Substitutions in a minibinder against universal stress protein UspA

The target is universal stress protein UspA from Nitrososphaerota.

Target sequence: MYEKILVPHAGTKAGNKALSHAKKLAKIHNAELTILHIVERIPEPSSFTFDHGRSKWKDELKKAKMEMKKEMEVSMQKLVDELKRDNVAASVKVVEGHPEEEIAHITNDQEFDLVVMAKRRKLRGIKSILKLGSVSRKVLERVACPVLLIEGGK

Starting binder sequence: EDDPQDRQEVRLARLLARIFSEEVEKAKDSEDVRRAIRFFRERLEEYPNPRVRKIADDAIARMRRVLERLEQ

All structures and outcomes described here are computed, and none has been measured.

Variant 1. Gln8Leu/Glu23His underperforms the starting binder, the first reference, by a wide margin in silico. In the reference's first helix, Gln8 lies against target Met68 and hydrogen-bonds to its backbone, while Glu23 rests on target Phe50 and Trp57. The variant has no reliable bound pose, so neither substitution can be singled out.

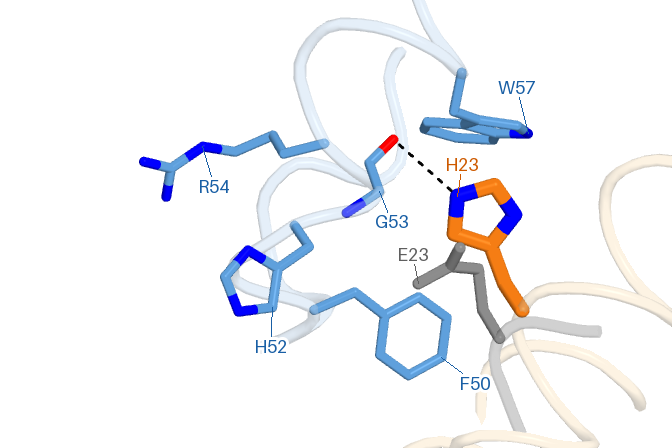
Glu23His near target Phe50 and Trp57, with the old side chain gray, the new one orange and target residues blue. Each close-up shows one of several predicted models, with close polar atoms joined by dashes; the discussion ignores those that don't recur across predictions.

Variant 2. With Glu9Asn/Arg11Asn, predicted affinity falls. Binder position 9 makes no stable contact in either form, but Arg11 lies along target Met68 and forms a salt bridge with Glu71. The short, neutral asparagine does neither, which probably explains the decline. Binder Gln5 also loses its packing against target Gly11 and Thr12.

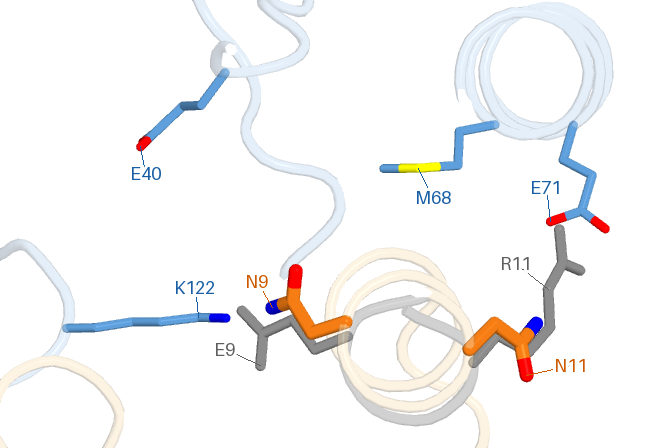
Glu9Asn/Arg11Asn with target Glu40, Met68 and Glu71.

Variant 3. Asp6Gln/Glu23Gln/Glu46Lys is favored by the calculation and becomes the reference. Binder position 6 stays clear of the target. Gln23 keeps the contact with target Trp57 and exchanges Phe50 for Phe48, and a neutral amide may suit these rings better than a carboxylate. In a binder loop, Glu46 only grazed target Lys127, whereas Lys46 pairs with Glu40. Either change could account for the gain.

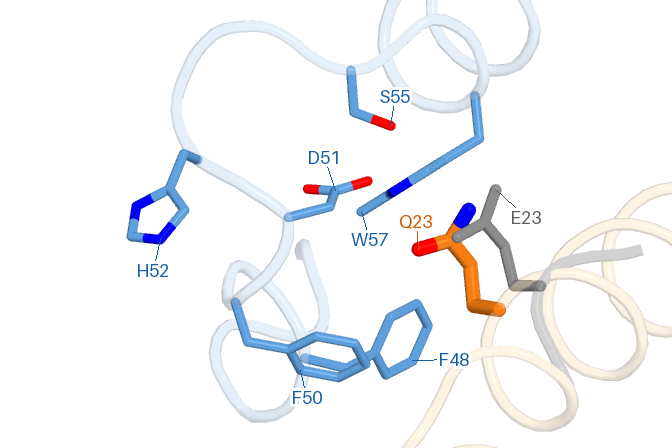
Glu23Gln beside target Phe48, Phe50 and Trp57.

Variant 4. Asp32Ala/Phe39Ile, in the second helix, leaves predicted affinity essentially unchanged, and the reference stands. Ala32 touches target Phe50 as the aspartate did. Ile39 gives up the ring's packing against target Pro43 and Pro45 and only brushes Ser47 and Phe48. A new salt bridge from binder Lys26 to target Asp51 may offset that loss.

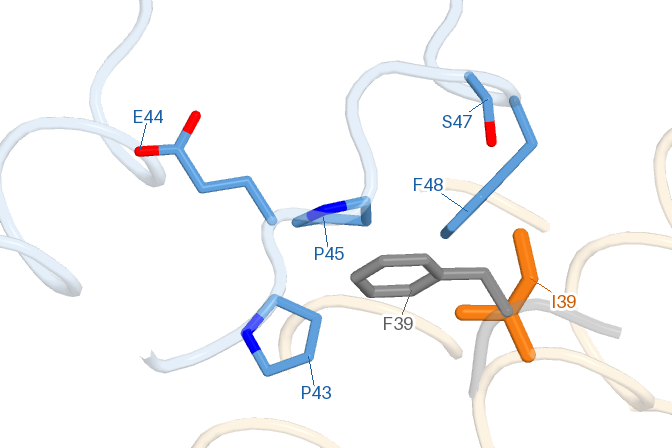
Phe39Ile beside target Pro43, Pro45 and Phe48.

Variant 5. The modelled interface deteriorates sharply with Ile19Leu/Phe20Leu. Binder residue 19 moves from target Trp57 to Glu60 and Leu61, while Leu20 keeps Pro45 and Phe48 and adds Trp57. The pose shifts, breaking the backbone hydrogen bond between binder Gln5 and target Gly11 and bringing binder Glu9 near the like-charged target Glu40. Side-chain shape, beyond hydrophobicity alone, seems to matter here.

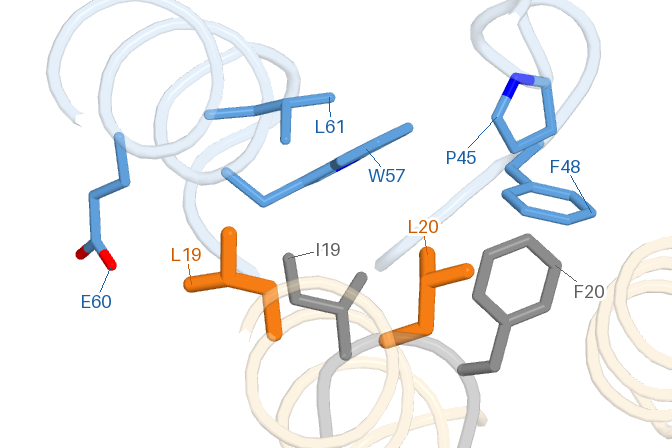
Ile19Leu/Phe20Leu with target Pro45, Phe48, Trp57, Glu60 and Leu61.

Variant 6. Leu12Phe/Leu15Ala/Lys46Ile is strongly disfavored by the calculation. In the reference, Leu12 meets target Ile42, Leu15 meets Leu61, and Lys46 pairs with Glu40. No dependable pose emerges for the variant. Crowding at 12, a gap at 15 and the missing charge at 46 are all possible causes.

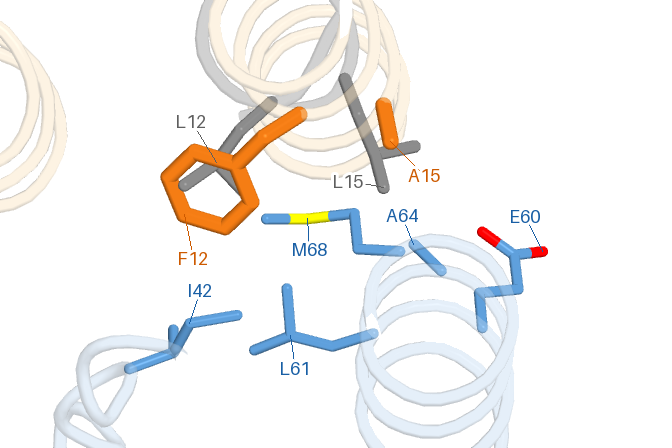
Leu12Phe/Leu15Ala near target Ile42, Leu61 and Met68.

Variant 7. Predicted affinity drops steeply for Arg18Glu/Asp32Tyr. Binder Arg18 forms a salt bridge with target Glu60, so a glutamate would set like charges face to face. Tyrosine adds bulk where Asp32 meets target Phe50. The variant's placement is too uncertain to confirm either effect.

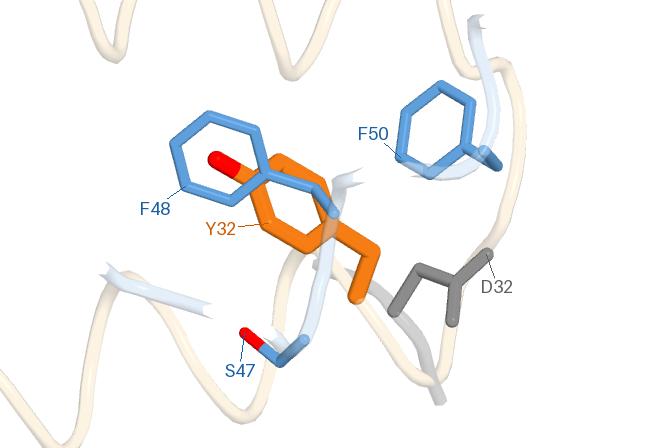
Asp32Tyr, overlaid on the reference pose, near target Ser47, Phe48 and Phe50.

Variant 8. Asp3Phe/Gln5Tyr/Arg11Tyr underperforms badly in silico. Binder Asp3 and Gln5 fit against the target's Gly11–Thr12 loop, with Gln5 bonded backbone to backbone, and Arg11 pairs with target Glu71. The rings may be too large for the loop, and tyrosine cannot make the salt bridge, but no trustworthy pose is available to show which matters.

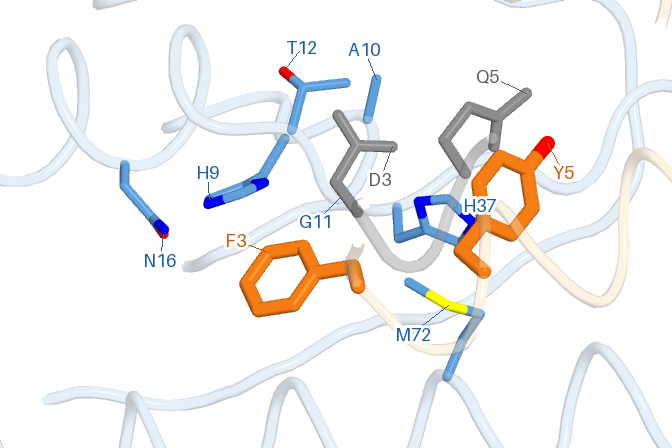
Asp3Phe/Gln5Tyr near target Gly11 and Thr12.

Variant 9. Arg35Lys/Phe39Ile performs about as well as the reference in silico and is not kept. Lys35 preserves the charge and the faint contact with target Ser47. As in variant 4, Ile39 loses target Pro43 and Pro45 while binder Lys26 gains Asp51, suggesting that the ring at 39 is replaceable.

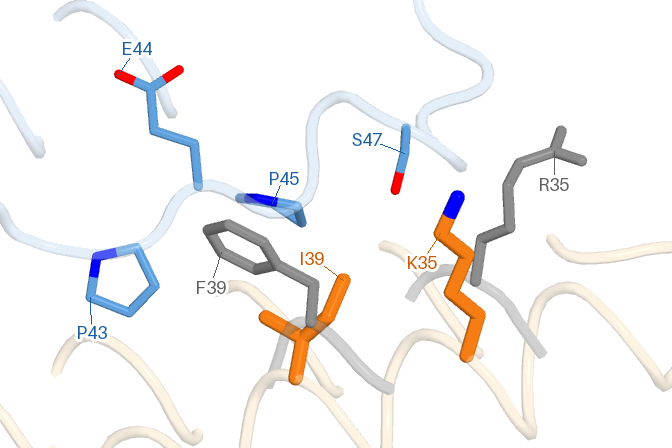
Arg35Lys/Phe39Ile with target Pro43, Pro45 and Ser47.

Variant 10. Predicted affinity decreases with Glu1Phe/Ala36Asp. The binder's first residue loses a marginal contact with target Lys13. Ala36 sat against target Phe48, whereas Asp36 touches and hydrogen-bonds to Thr49. Binder Gln23 loses target Phe48 and Trp57, and Asp32 loses Phe50, so a charge at 36 may unsettle this aromatic patch.

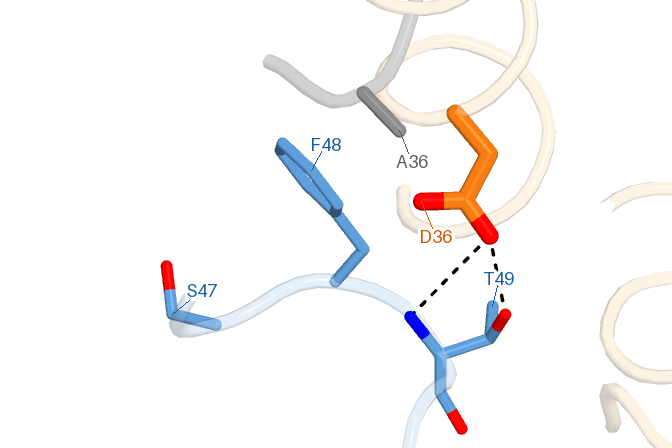
Ala36Asp beside target Phe48 and Thr49.

Variant 11. The calculation disfavors Gln8Asn/Phe20Leu/Asp32Trp. The shorter Asn8 still touches target Met68 but loses the hydrogen bond and the contact with Met72. Leu20 holds target Phe48 without Pro45. Trp32 spreads over target Phe48, Thr49 and Phe50, while binder Gln23 loses Phe48 and Trp57. The larger ring apparently fails to make up for these losses.

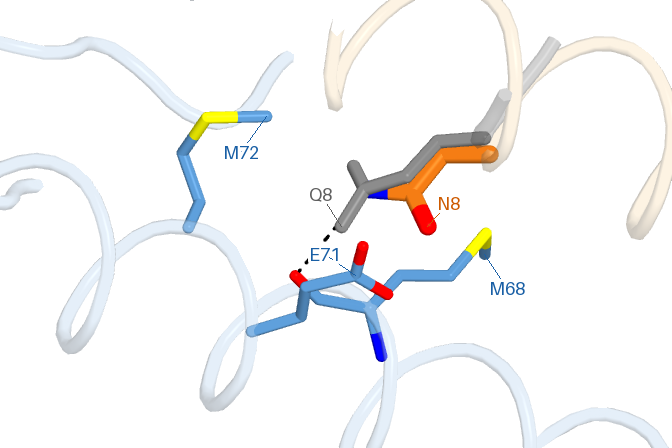
Gln8Asn with target Met68, Glu71 and Met72.

Variant 12. The modelled interface deteriorates with Asp3Gly/Arg35Leu. Without a side chain, binder residue 3 leaves target Thr12 and only skims Gly11, and Leu35 loses the light contact with Ser47. Binder Pro4 gains target Gly11 and Lys26 gains Asp51, but a looser N-terminus or the missing charge at 35 may outweigh these.

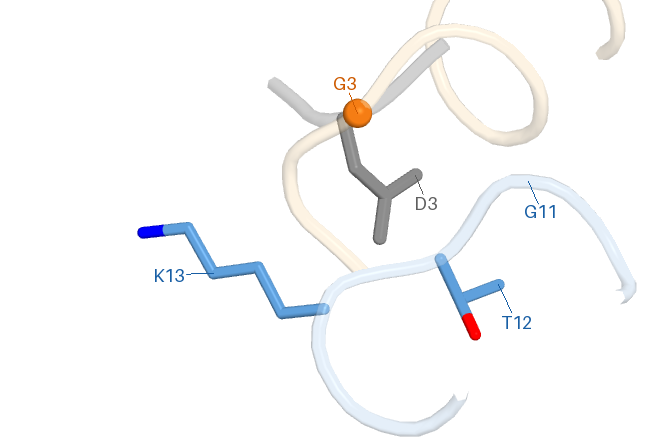
Asp3Gly beside target Gly11, Thr12 and Lys13.

Variant 13. Ala27Val/Arg35Ser underperforms in silico. Val27, in a binder loop, still meets target Phe50, and Ser35 still grazes Ser47. Elsewhere, binder Pro4 loses target Met72, while Leu12 gains Met68 and Leu15 gains Glu60. These contacts offer no clear explanation.

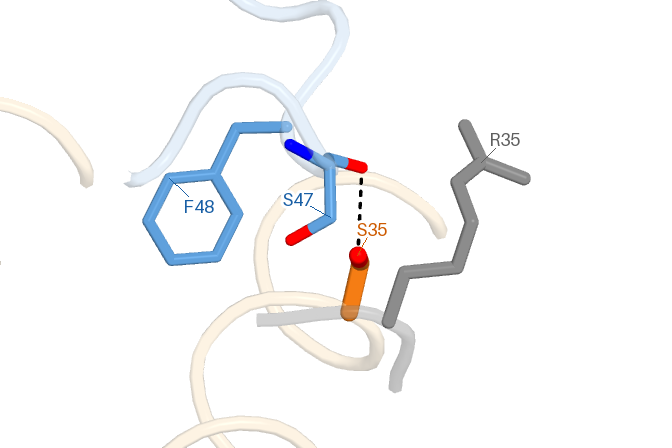
Arg35Ser near target Ser47 and Phe48.

Variant 14. For Leu12Gln/Lys26Met, predicted affinity falls. Leu12 sat against target Ile42, whereas the polar Gln12 makes only glancing contact with Ile42 and Met68, a likely cost on this nonpolar surface. Met26 loses a faint contact with target Phe50. Binder Gln23 leaves target Trp57 and hydrogen-bonds to the Phe50 backbone.

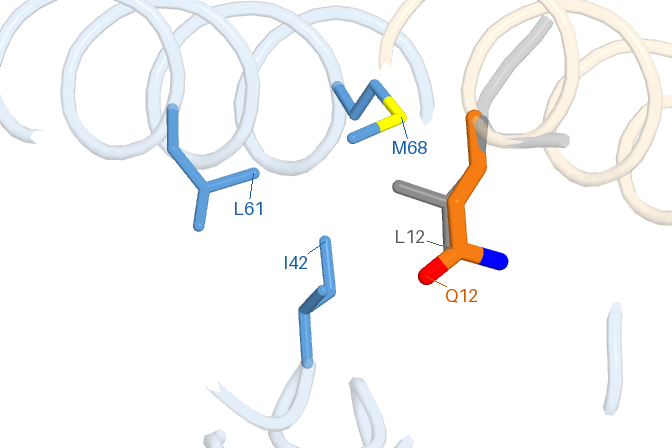
Leu12Gln among target Ile42, Leu61 and Met68.

Variant 15. Asp3Thr/Leu15Phe is disfavored by the calculation. Thr3 trades target Thr12 for Lys13 and a hydrogen bond to the Gly11 backbone. Phe15 extends beyond target Leu61 to Glu60 and Ala64. Binder Gln23, however, exchanges its packing on target Phe48 and Trp57 for a bond to the Phe50 backbone, perhaps because the ring reseats the helix.

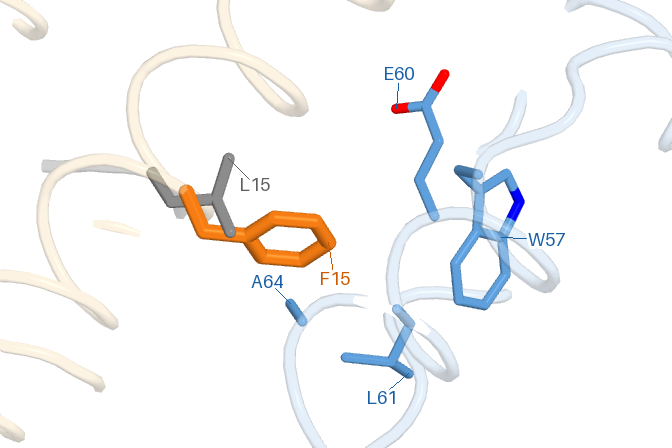
Leu15Phe against target Glu60, Leu61 and Ala64.

Variant 16. Leu15Ile/Tyr47Phe lowers predicted affinity. Ile15 touches target Ala64 instead of Leu61, suggesting that a β-branched side chain fits less well than leucine. Phe47, in a binder loop, lacks the hydroxyl and loses tyrosine's slight contact with target Glu40. Target Phe48 gains binder Arg35 and Phe39 as partners but loses Gln23.

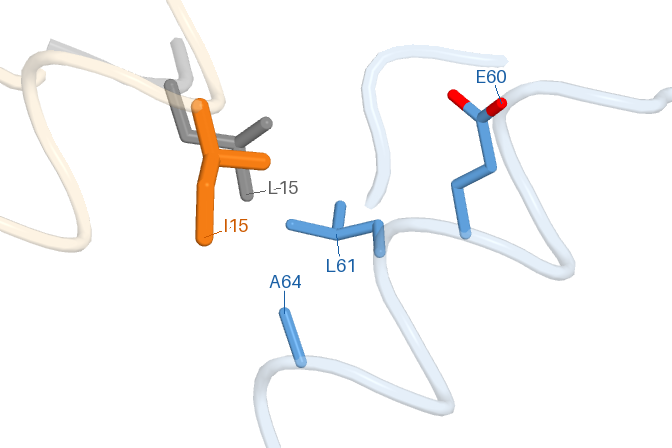
Leu15Ile with target Glu60, Leu61 and Ala64.

Variant 17. Predicted affinity rises with Pro4Leu/Ala36Thr, which becomes the reference. At the start of the first helix, Leu4 keeps proline's contact with target Met72 and also reaches Glu71. Thr36, small and uncharged, stays against target Phe48. Binder Gln8 gains a hydrogen bond to target Glu71, and Leu16 meets Leu61. Fuller packing along the target helix is a plausible cause, though neither substitution is tested alone.

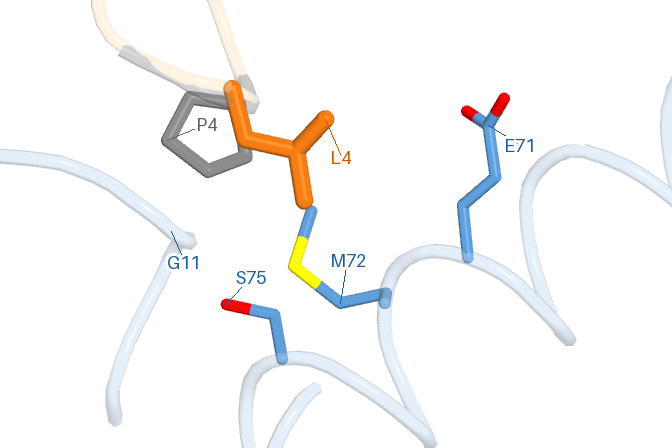
Pro4Leu beside target Glu71 and Met72.

Variant 18. Gln8Leu/Pro48Asp outperforms the reference in silico and replaces it. Leu8 gives up hydrogen bonds to target Met68 and Glu71 but stays against Met68, a natural partner for a nonpolar side chain. Binder loop position 48 has no lasting target contact either way. Binder Leu15 gains target Glu60 and Asp32 gains Thr49, while Arg11 loses a salt bridge to Glu67 and Gln23 loses Trp57. Gln8Leu also appeared in variant 1, so that loss probably reflects Glu23His or the different background.

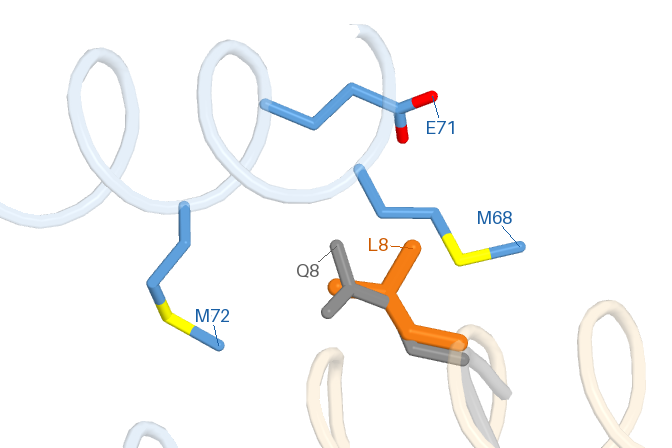
Gln8Leu with target Met68, Glu71 and Met72.

Variant 19. With Leu16Lys/Arg18Tyr, predicted affinity decreases greatly. Lys16 still touches target Leu61 and gains a salt bridge with Glu44, but Tyr18 loses the one with Glu60 and finds no stable partner. Binder Leu15, Ile19 and Arg43 lose target Glu60, Phe48 and Ile42, respectively. Both the missing arginine and a charge placed among nonpolar residues may contribute.

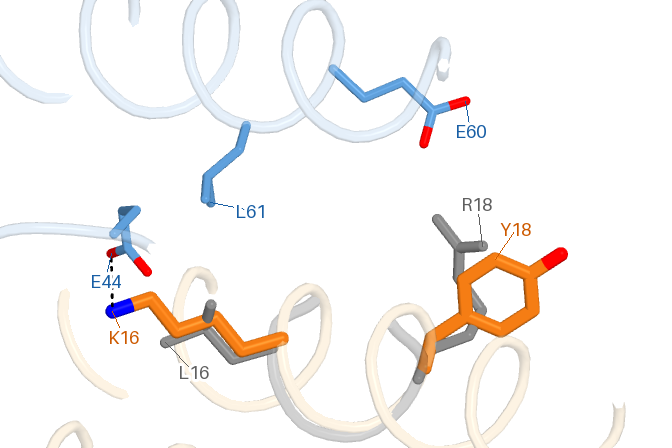
Leu16Lys/Arg18Tyr with target Glu44, Glu60 and Leu61.

The best design is variant 18, which carries Pro4Leu/Asp6Gln/Gln8Leu/Glu23Gln/Ala36Thr/Glu46Lys/Pro48Asp. It far outperforms the starting binder in silico, and its interface is predicted with confidence.

Final binder sequence: EDDLQQRLEVRLARLLARIFSEQVEKAKDSEDVRRTIRFFRERLEKYDNPRVRKIADDAIARMRRVLERLEQ

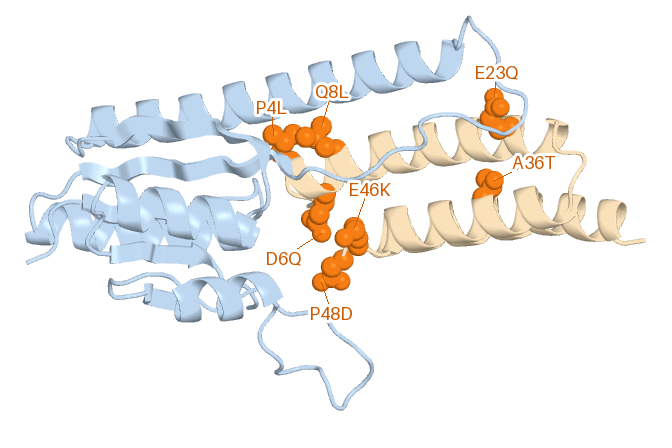
The final complex, with the target pale blue, the binder pale orange and side chains that differ from the start as orange spheres.

The predictions favor a nonpolar stripe on the binder's first helix: Leu4 against target Met72, Leu8 and Leu12 against Met68, and Leu15 and Leu16 against Leu61. Binder Ile19 and Phe20 continue it onto target Trp57, Phe48 and Pro45. Beside the stripe, binder Arg11 and Arg18 supply positive charges for target Glu71 and Glu60, and every variant replacing either is disfavored. At the N-terminus, binder Asp3 and Gln5 hold the target's Gly11–Lys13 loop through packing and backbone hydrogen bonds.

Around target Phe48, the calculation favors designs with uncharged residues of modest size, such as binder Gln23 and Thr36. It tolerates Ala32, Lys35 and Ile39 in the combinations tried, and the final design pairs binder Arg43 with target Glu44.

The predictions argue against polar or charged residues at binder positions 12 and 16, a reshaped side chain at 15, 19 or 20, an acid at 36, and large rings at 3, 5 or 32. Because the substitutions always come in combination, each of these preferences remains an inference.